The target is an ACT domain-containing protein from Pontibacter.

Target sequence: MQTLKIYTENKIGVLEKVTTVFTRNRVNIMTLNLRANALQELSLISVSADISQELAQKVIPQLKRIIEVADAKLKEGSKL

Starting nanobody, numbered sequentially along the chain: EVQLVESGGGLVQAGGSLRLSCVASGISGTLKYMAWYRQPPGNERDWVATIKFFRIFYADSVKGRFTVSRDNAKNTLYLQMNSLEPEDTATYYCWDKWRYIWGQGTLVTVSS

In silico complex, binder last:
């Protein structure tokens, strides 16, 4: 199981854009946590899915193309 | 053709400051959506900060120490780095998210 950390603006429609990337890659999301922050700070979307590291690396560039997403990365260490 | 060139890197003692510059050439507009990334030796590039129009976002590790600014008349993006720590040692890259162009990088070494 891999966890992706997605640092993004808290704007209407961002969650839909993020989840669409996972759907497009045929990835079932196991957990999704959104920690929304004030407008001037980035929010964090944490997505856990049972996917290969190879597929996660293909998803990350797609997430980073979303205009509201500042960065996306794999969580270091796949433990808990 | 659009190019980004970083400069201002060098060797600095812990607690010191540096200002990095990223000069854009060959663009037909302004620098609207830019970011700084850094790559520590032997590691992947880490996001540092983003400037999107007039909004600026920072990674938690640099908040309060680093400041991004932009001079559109000079097509230049700046990174003011204060209170530098050895873990800030990295090659620093500017990135134009809108045009998808990376600079060549400038090395910052922070000694204790």
């Amino acid at each position: 199981m891999q966890t992706l950390k997605i640092y993004t603006e808290n704007k209407i429609g961002v969650l839909e854009k993020v989840t669409t990337v996972f759907t497009r890659n045929r990835v079932n999301i196991m957990t999704l946590n959104l920690r929304a922050n004030a407008l001037q700070e980035l929010s964090l979307i944490s997505v856990s899915a049972d996917i290969s590291q190879e597929l996660a690396q293909k998803v990350i560039p797609q997430l980073k193309r979303i205009i509201e997403v500042a960065d996306a990365k794999l969580k270091e260490g796949s433990k808990l | 053709e659009v190019q980004l060139v970083e400069s201002g890197g060098g060797l600095v003692q812990a607690g010191g400051s540096l200002r990095l510059s990223c000069v854009a050439s060959g663009i037909s507009g302004t620098l609207k959506y830019m970011a700084w990334y850094r790559q520590p030796p032997g590691n992947e590039r880490d996001w540092v900060a983003t400037i999107k129009f007039f909004r600026i976002f920072y990674a938690d590790s640099v908040k309060g120490r680093f400041t991004v600014s932009r001079d559109n008349a000079k097509n230049t993006l700046y990174l003011q780095m204060n209170s530098l720590e050895p873990e800030d040692t990295a090659t620093y890259y500017c990135w134009d998210k809108w045009r998808y162009i990376w600079g060549q990088g400038t090395l910052v070494t922070v000694s204790s």

The structures and binding effects described here, however believable, are computed and have not been measured.

## Mutant 1

Q: In the binder's CDR3, Lys97 touches target Ile67 and hydrogen-bonds to the target backbone at Lys64, Ile66 and Val69, while Tyr100 rests on target Arg65. What does p.Lys97Asn/p.Tyr100Gln do?

A: Predicted affinity increases, making this the incumbent, the best design so far. The pose shifts: Asn97 bonds to the backbone of target Lys64, and Gln100 meets target Pro61. Binder Tyr37 and Thr50 find new hydrogen bonds, though Lys52 loses its salt bridge to target Glu9. The gain may come from this whole rearrangement.

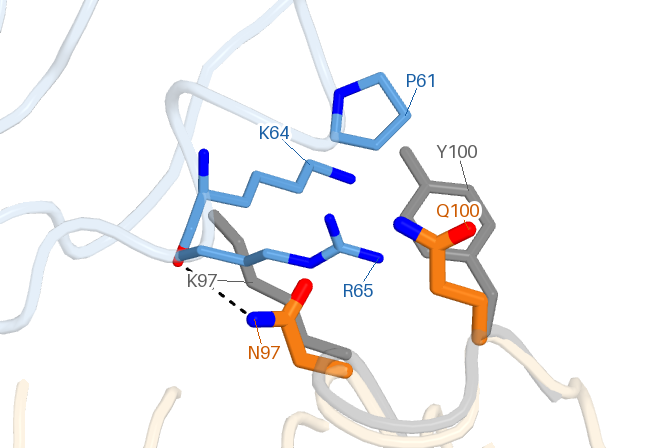
Mutant 1's p.Lys97Asn/p.Tyr100Gln near target Pro61, Lys64 and Arg65, with the old binder overlaid on the new pose (old side chains gray, new orange, target blue). Throughout, dashed lines are the polar contacts of just the one model drawn; a bond that most other predictions lack is treated as absent in the text.

## Mutant 2

Q: Binder Tyr33 (CDR1) lies against target Arg65. In CDR2, Arg55 forms a salt bridge with target Glu9 and touches Ile67, and Tyr58 grazes target Leu42. How does p.Tyr33Glu/p.Arg55Lys/p.Tyr58Trp fare?

A: It draws level in the prediction, so the incumbent stays. Glu33 and Trp58 make only faint contact. Lys55 keeps the salt bridge, suggesting that either positive side chain can serve.

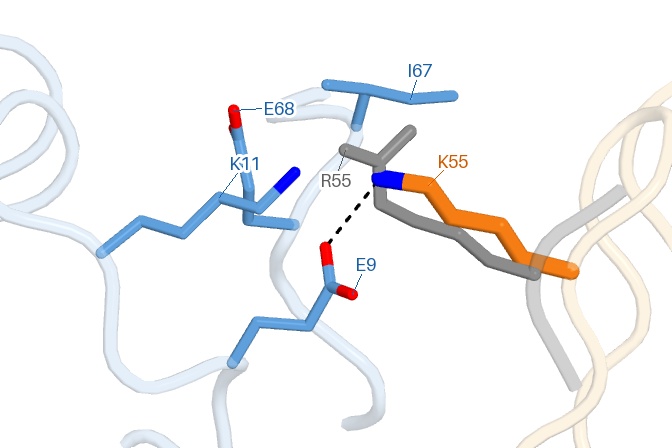
Replacement p.Arg55Lys beside target Glu9, Lys11 and Ile67.

## Mutant 3

Q: Binder Phe53 (CDR2) and Arg55 both lean on target Ile67, with Arg55 also pairing with Glu9. What follows from p.Phe53Trp/p.Arg55Asn?

A: The mutant scores far below the incumbent, and the model cannot place it reliably. Neutral Asn55 cannot form the salt bridge, a likely cause, although the bulkier Trp53 may contribute.

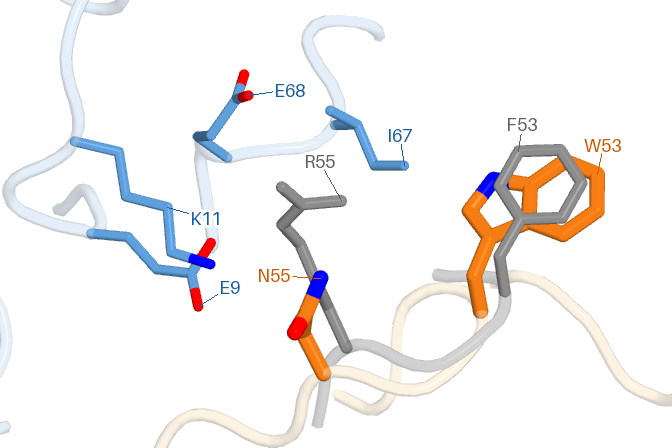
Replacements p.Phe53Trp/p.Arg55Asn near target Glu9, Lys11 and Ile67.

## Mutant 4

Q: Binder Gln100 sits against target Pro61. What about p.Gln100Glu alone?

A: This comes out ahead in the prediction and is carried forward. Glu100 retains the proline contact and adds a salt bridge to target Arg65. The two side chains have nearly the same shape, so the charge probably explains the gain.

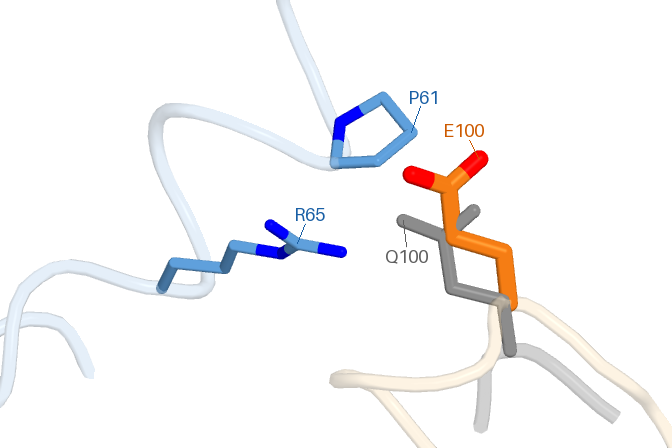
Replacement p.Gln100Glu with target Pro61 and Arg65.

## Mutant 5

Q: Binder Lys52 (CDR2) now touches target Ile67 and bonds to the backbone of Lys64, Ile66 and Val69, as Lys97 once did. Arg55 still pairs with target Glu9. What does p.Lys52Gly/p.Arg55Asp bring?

A: Predicted affinity decreases sharply, and no dependable pose emerges. Glycine has no side chain to reach that backbone, and aspartate would face the like-charged Glu9. Either could be responsible.

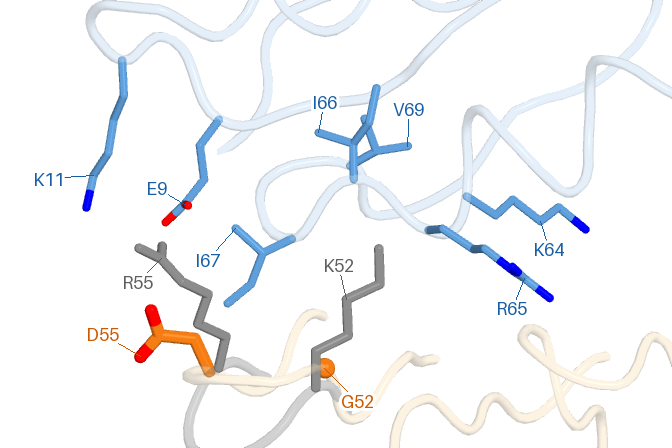
Replacements p.Lys52Gly/p.Arg55Asp overlaid on the earlier pose, near target Glu9, Lys64, Ile66 and Val69.

## Mutant 6

Q: How does p.Phe53Gly, which removes a binder ring resting on target Ile67, compare?

A: The prediction hardly changes, and the incumbent remains. Gly53 makes no lasting contact, while binder Glu44 picks up target Glu76. The ring appears dispensable.

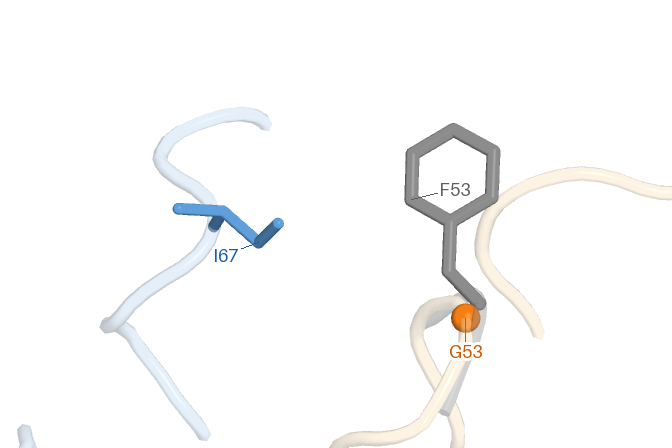
Replacement p.Phe53Gly beside target Ile67.

## Mutant 7

Q: Binder Ser28 (CDR1) has no regular partner, Tyr33 and Trp98 (CDR3) lie on target Arg65, and Arg55 pairs with target Glu9. What comes of p.Ser28Phe/p.Tyr33Asn/p.Arg55Lys/p.Trp98Asp?

A: It is more likely to bind, by the model, and becomes the incumbent. Asn33 bonds to the backbone of target Lys64, and binder Asn97 to that of Pro61. Lys55 preserves the salt bridge, Asp98 only brushes Arg65, and Phe28 remains uninvolved. Small polar residues may suit this helix better than large rings, but no replacement can be credited alone.

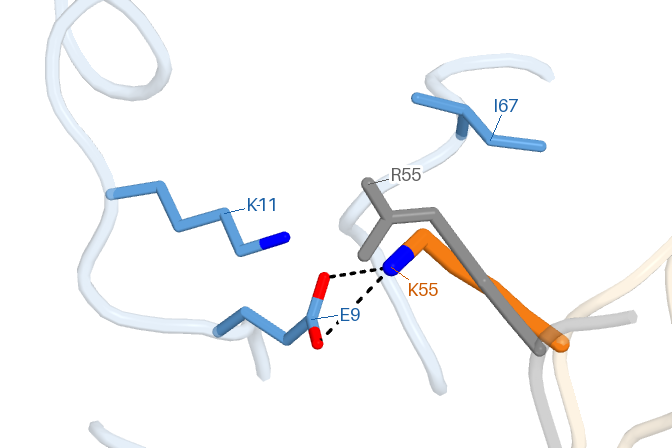
Replacement p.Arg55Lys with target Glu9, Lys11 and Ile67.

## Mutant 8

Q: Binder Phe53 touches target Ile67, while Asn97 lies against target Pro61 and Lys64, bonding to the proline's backbone. Where does p.Phe53Leu/p.Asn97Ser land?

A: Behind the incumbent in the prediction. Leu53 loses hold of Ile67, and Ser97 keeps only the Lys64 contact. Binder Asn33 switches its backbone bond from target Lys64 to Arg65, and Lys55 leaves Ile67. These losses may add up.

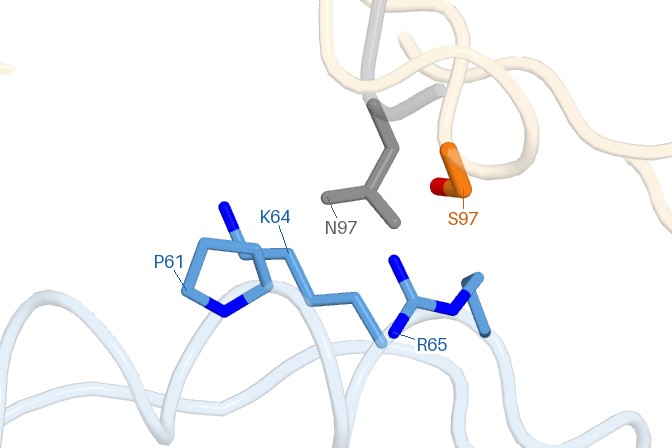
Replacement p.Asn97Ser near target Pro61, Lys64 and Arg65.

## Mutant 9

Q: In CDR2, binder Phe54 has no steady partner and Ile56 skims target Glu41, while in CDR3 Asn97 holds target Pro61. What happens with p.Phe54Tyr/p.Ile56Thr/p.Asn97Ser?

A: Predicted affinity is about unchanged, and the incumbent stands. Tyr54 and Thr56 stay peripheral. Ser97 again lacks the Pro61 bond, but binder Trp95 settles against target Pro61 and Lys64, perhaps compensating. Serine here is evidently not always costly.

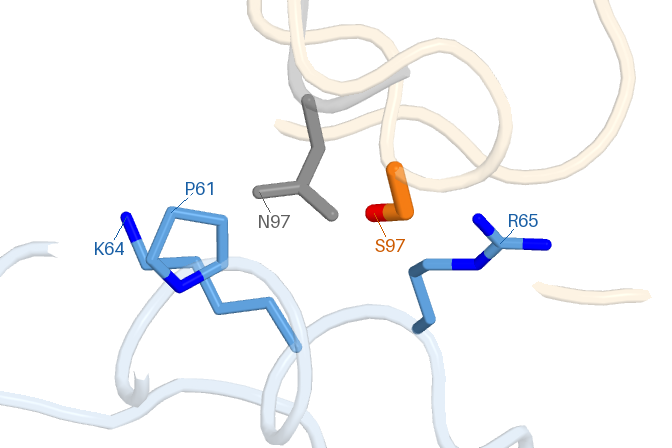
Replacement p.Asn97Ser with target Pro61, Lys64 and Arg65.

## Mutant 10

Q: Binder Ile56 and Asp98 lightly touch target Glu41 and Arg65 respectively, and Asn97 bonds to target Pro61. What is the effect of p.Ile56Val/p.Asn97His/p.Asp98Glu?

A: It scores below the incumbent. Val56 and Glu98 remain marginal, and His97 meets target Lys64 without bonding to Pro61. Binder Asn33 also loses its backbone bond, so a weakened polar network is a plausible cause.

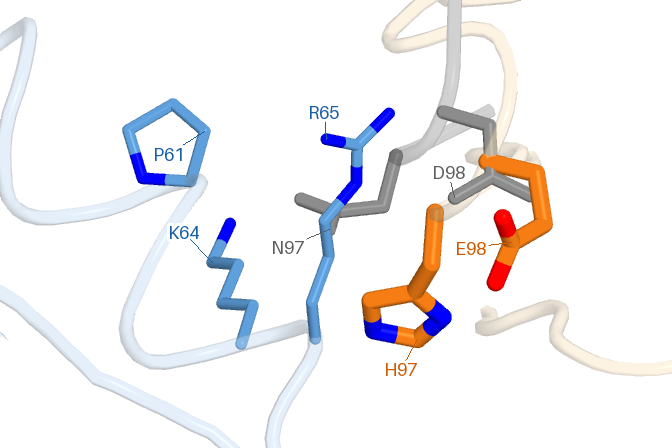
Replacements p.Asn97His/p.Asp98Glu near target Pro61, Lys64 and Arg65.

## Mutant 11

Q: Binder Asp98 makes only slight contact with target Arg65. How does p.Asp98Tyr do?

A: By the model, it is less likely to bind. Tyr98 does press against Arg65, but binder Asn33 and Asn97 lose their backbone bonds and Lys55 slips off target Ile67. The ring seems to cost more nearby than it adds, and the negative charge beside Arg65 is gone.

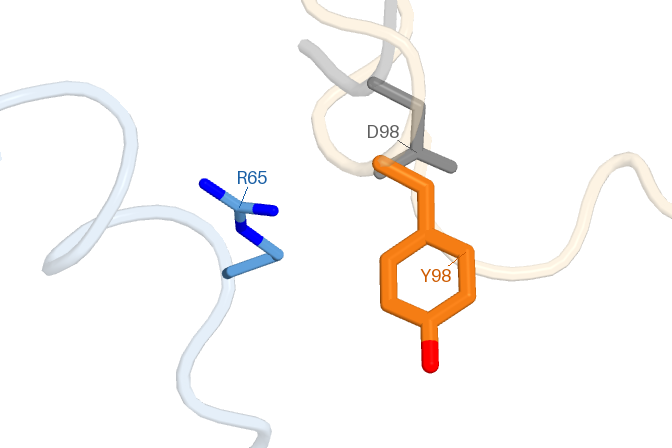
Replacement p.Asp98Tyr beside target Arg65.

## Mutant 12

Q: Binder Lys55 pairs with target Glu9, Phe57 (CDR2) covers target Glu9, Leu42 and Ala70, and Tyr58 has no steady contact. What does p.Lys55Ser/p.Phe57Leu/p.Tyr58Asp yield?

A: A steep drop in predicted affinity, with no trustworthy pose. Losing both the positive charge and the aromatic ring probably undermines the patch around Glu9, though their shares cannot be separated.

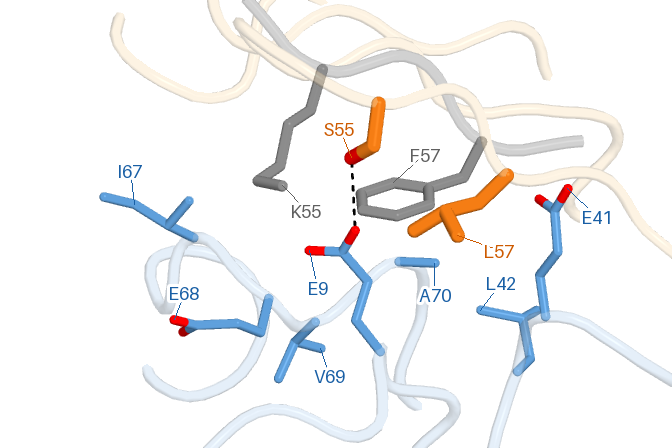
Replacements p.Lys55Ser/p.Phe57Leu near target Glu9, Leu42 and Ala70.

## Mutant 13

Q: Binder Phe53 rests on target Ile67, Phe54 has no regular partner, and Ile56 grazes target Glu41. How does p.Phe53Gly/p.Phe54Gly/p.Ile56Thr compare?

A: It comes out ahead in the prediction and takes over as incumbent. Gly53 and Thr56 touch the target only faintly, and Gly54 makes no steady contact, so contacts do not explain the gain. Glycines may let CDR2 turn more comfortably.

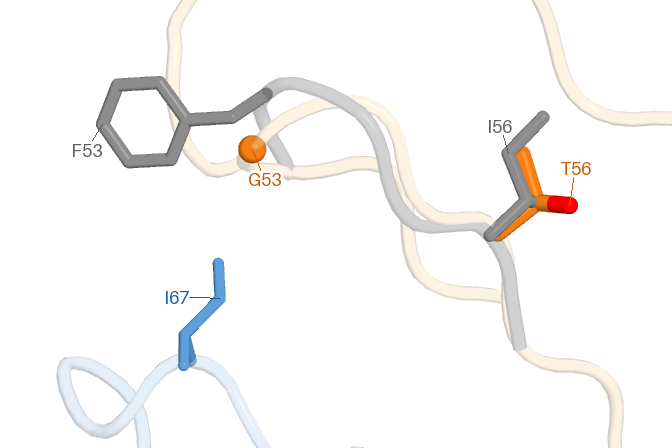
Replacements p.Phe53Gly/p.Ile56Thr, with target Ile67.

## Mutant 14

Q: Binder Lys55 and Phe57 flank target Glu9, Tyr58 brushes target Leu42, and Glu100 rests on target Pro61. What results from p.Lys55Tyr/p.Phe57Ile/p.Tyr58Phe/p.Glu100Asp?

A: The mutant falls far behind in the prediction, and its placement is uncertain. As in mutant 12, the charge at 55 and the ring at 57 disappear together, which likely matters more than the two conservative replacements.

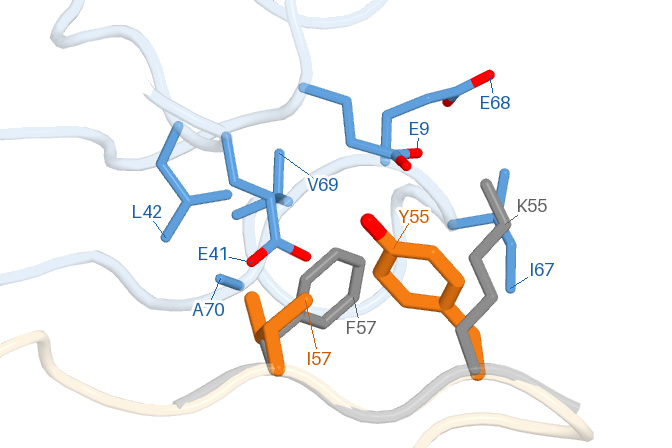
Replacements p.Lys55Tyr/p.Phe57Ile overlaid on the earlier pose, near target Glu9, Leu42 and Ala70.

## Mutant 15

Q: Binder Gly53, Thr56 and Tyr58 skim target Ile67, Glu41 and Leu42 respectively, and Asn97 bonds to target Pro61. What about p.Gly53Lys/p.Thr56Asp/p.Tyr58His/p.Asn97Leu?

A: It scores well below the incumbent. Lys53 stays marginal, while Asp56 and His58 drift out of contact. Leu97 touches target Lys64, but its side chain cannot hydrogen-bond, and binder Asn33 loses its bond too. Those losses, and perhaps an acid near Glu41, could explain the drop.

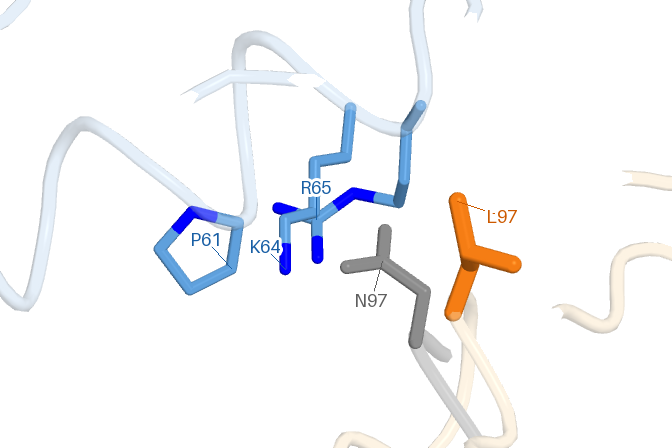
Replacement p.Asn97Leu near target Pro61, Lys64 and Arg65.

## Mutant 16

Q: Binder Lys52 bonds to the target backbone at Lys64, Ile66 and Val69, and Asn97 at Pro61. What does p.Lys52Gln/p.Asn97Glu do?

A: Binding becomes much less likely, by the model, which settles on no clear pose. Glutamine lacks the positive charge that suits backbone carbonyls at a helix end, and glutamate cannot donate a hydrogen bond as asparagine does. Both may contribute.

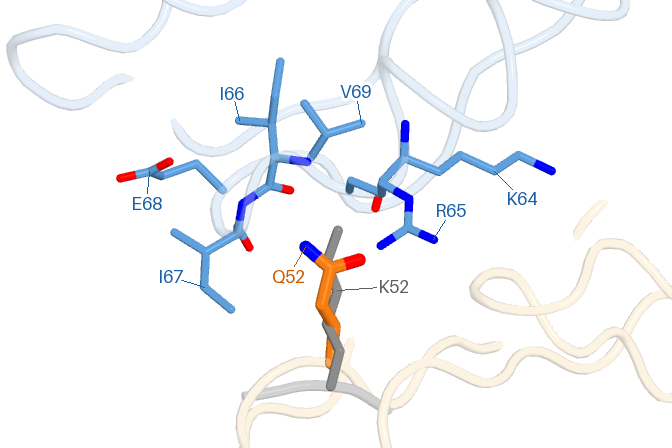
Replacement p.Lys52Gln overlaid on the earlier pose, near target Lys64, Ile66 and Val69.

## Mutant 17

Q: Binder Lys55 pairs with target Glu9 and touches Ile67, while Trp95 (CDR3) grazes target Lys64. How does p.Lys55Tyr/p.Trp95Asp fare?

A: Predicted affinity decreases greatly. Tyr55 keeps only the Ile67 contact, and binder Asn97 loses target Pro61. Asp95 forms a salt bridge with target Lys64, apparently too little to offset these losses.

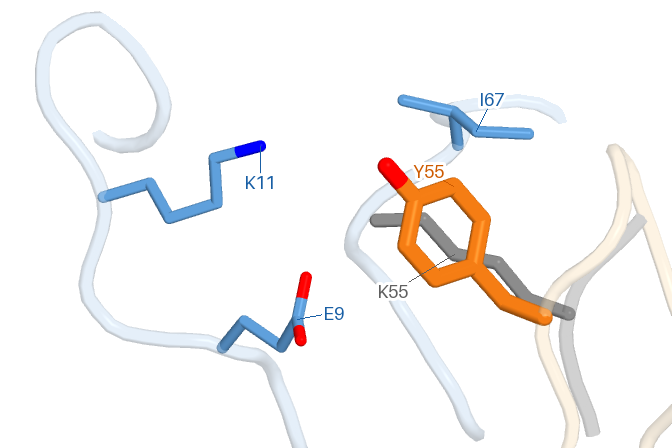
Replacement p.Lys55Tyr beside target Glu9, Lys11 and Ile67.

## What the predictions favor

Mutant 13 is the best overall, combining the replacements of mutants 1, 4, 7 and 13. It scores far above the starting nanobody, with a confidently modelled interface.

Final sequence: EVQLVESGGGLVQAGGSLRLSCVASGIFGTLKNMAWYRQPPGNERDWVATIKGGKTFYADSVKGRFTVSRDNAKNTLYLQMNSLEPEDTATYYCWDNDREIWGQGTLVTVSS

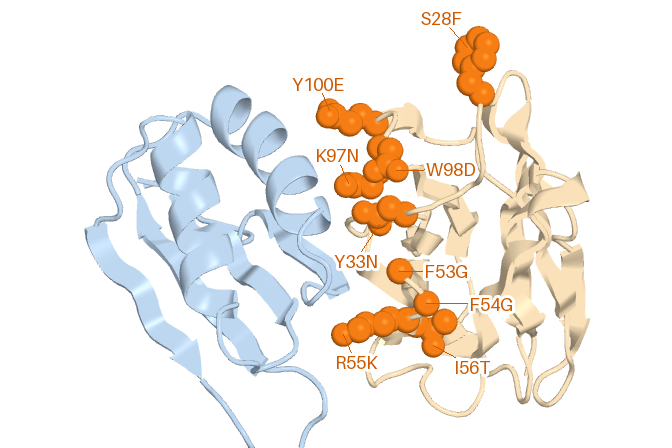
The final complex, target pale blue and binder pale orange, with side chains that differ from the start as orange spheres.

The predictions favor two positive charges in the binder's CDR2: Lys52 for the target backbone at Lys64, Ile66 and Val69, and lysine or arginine at 55 for target Glu9, despite nearby Lys11. Every mutant lacking either fell far behind, though always with other replacements present. Binder Phe57 and framework Trp47 cover target Leu42 and Ala70, supported by hydrogen bonds from binder Tyr37 and Thr50 and a salt bridge from binder Lys63 to target Glu41.

Along the target helix bearing Pro61, Lys64 and Arg65, the model prefers compact hydrogen-bond donors, binder Asn33 and Asn97, and acidic residues at 98 and 100, although Glu100's salt bridge is absent from the final pose. Binder positions 53 and 54 need no side chain. The predictions discourage removing either CDR2 charge, losing the ring at 57 along with the charge at 55, placing tyrosine at 98, or trading the backbone hydrogen bonds for bulk.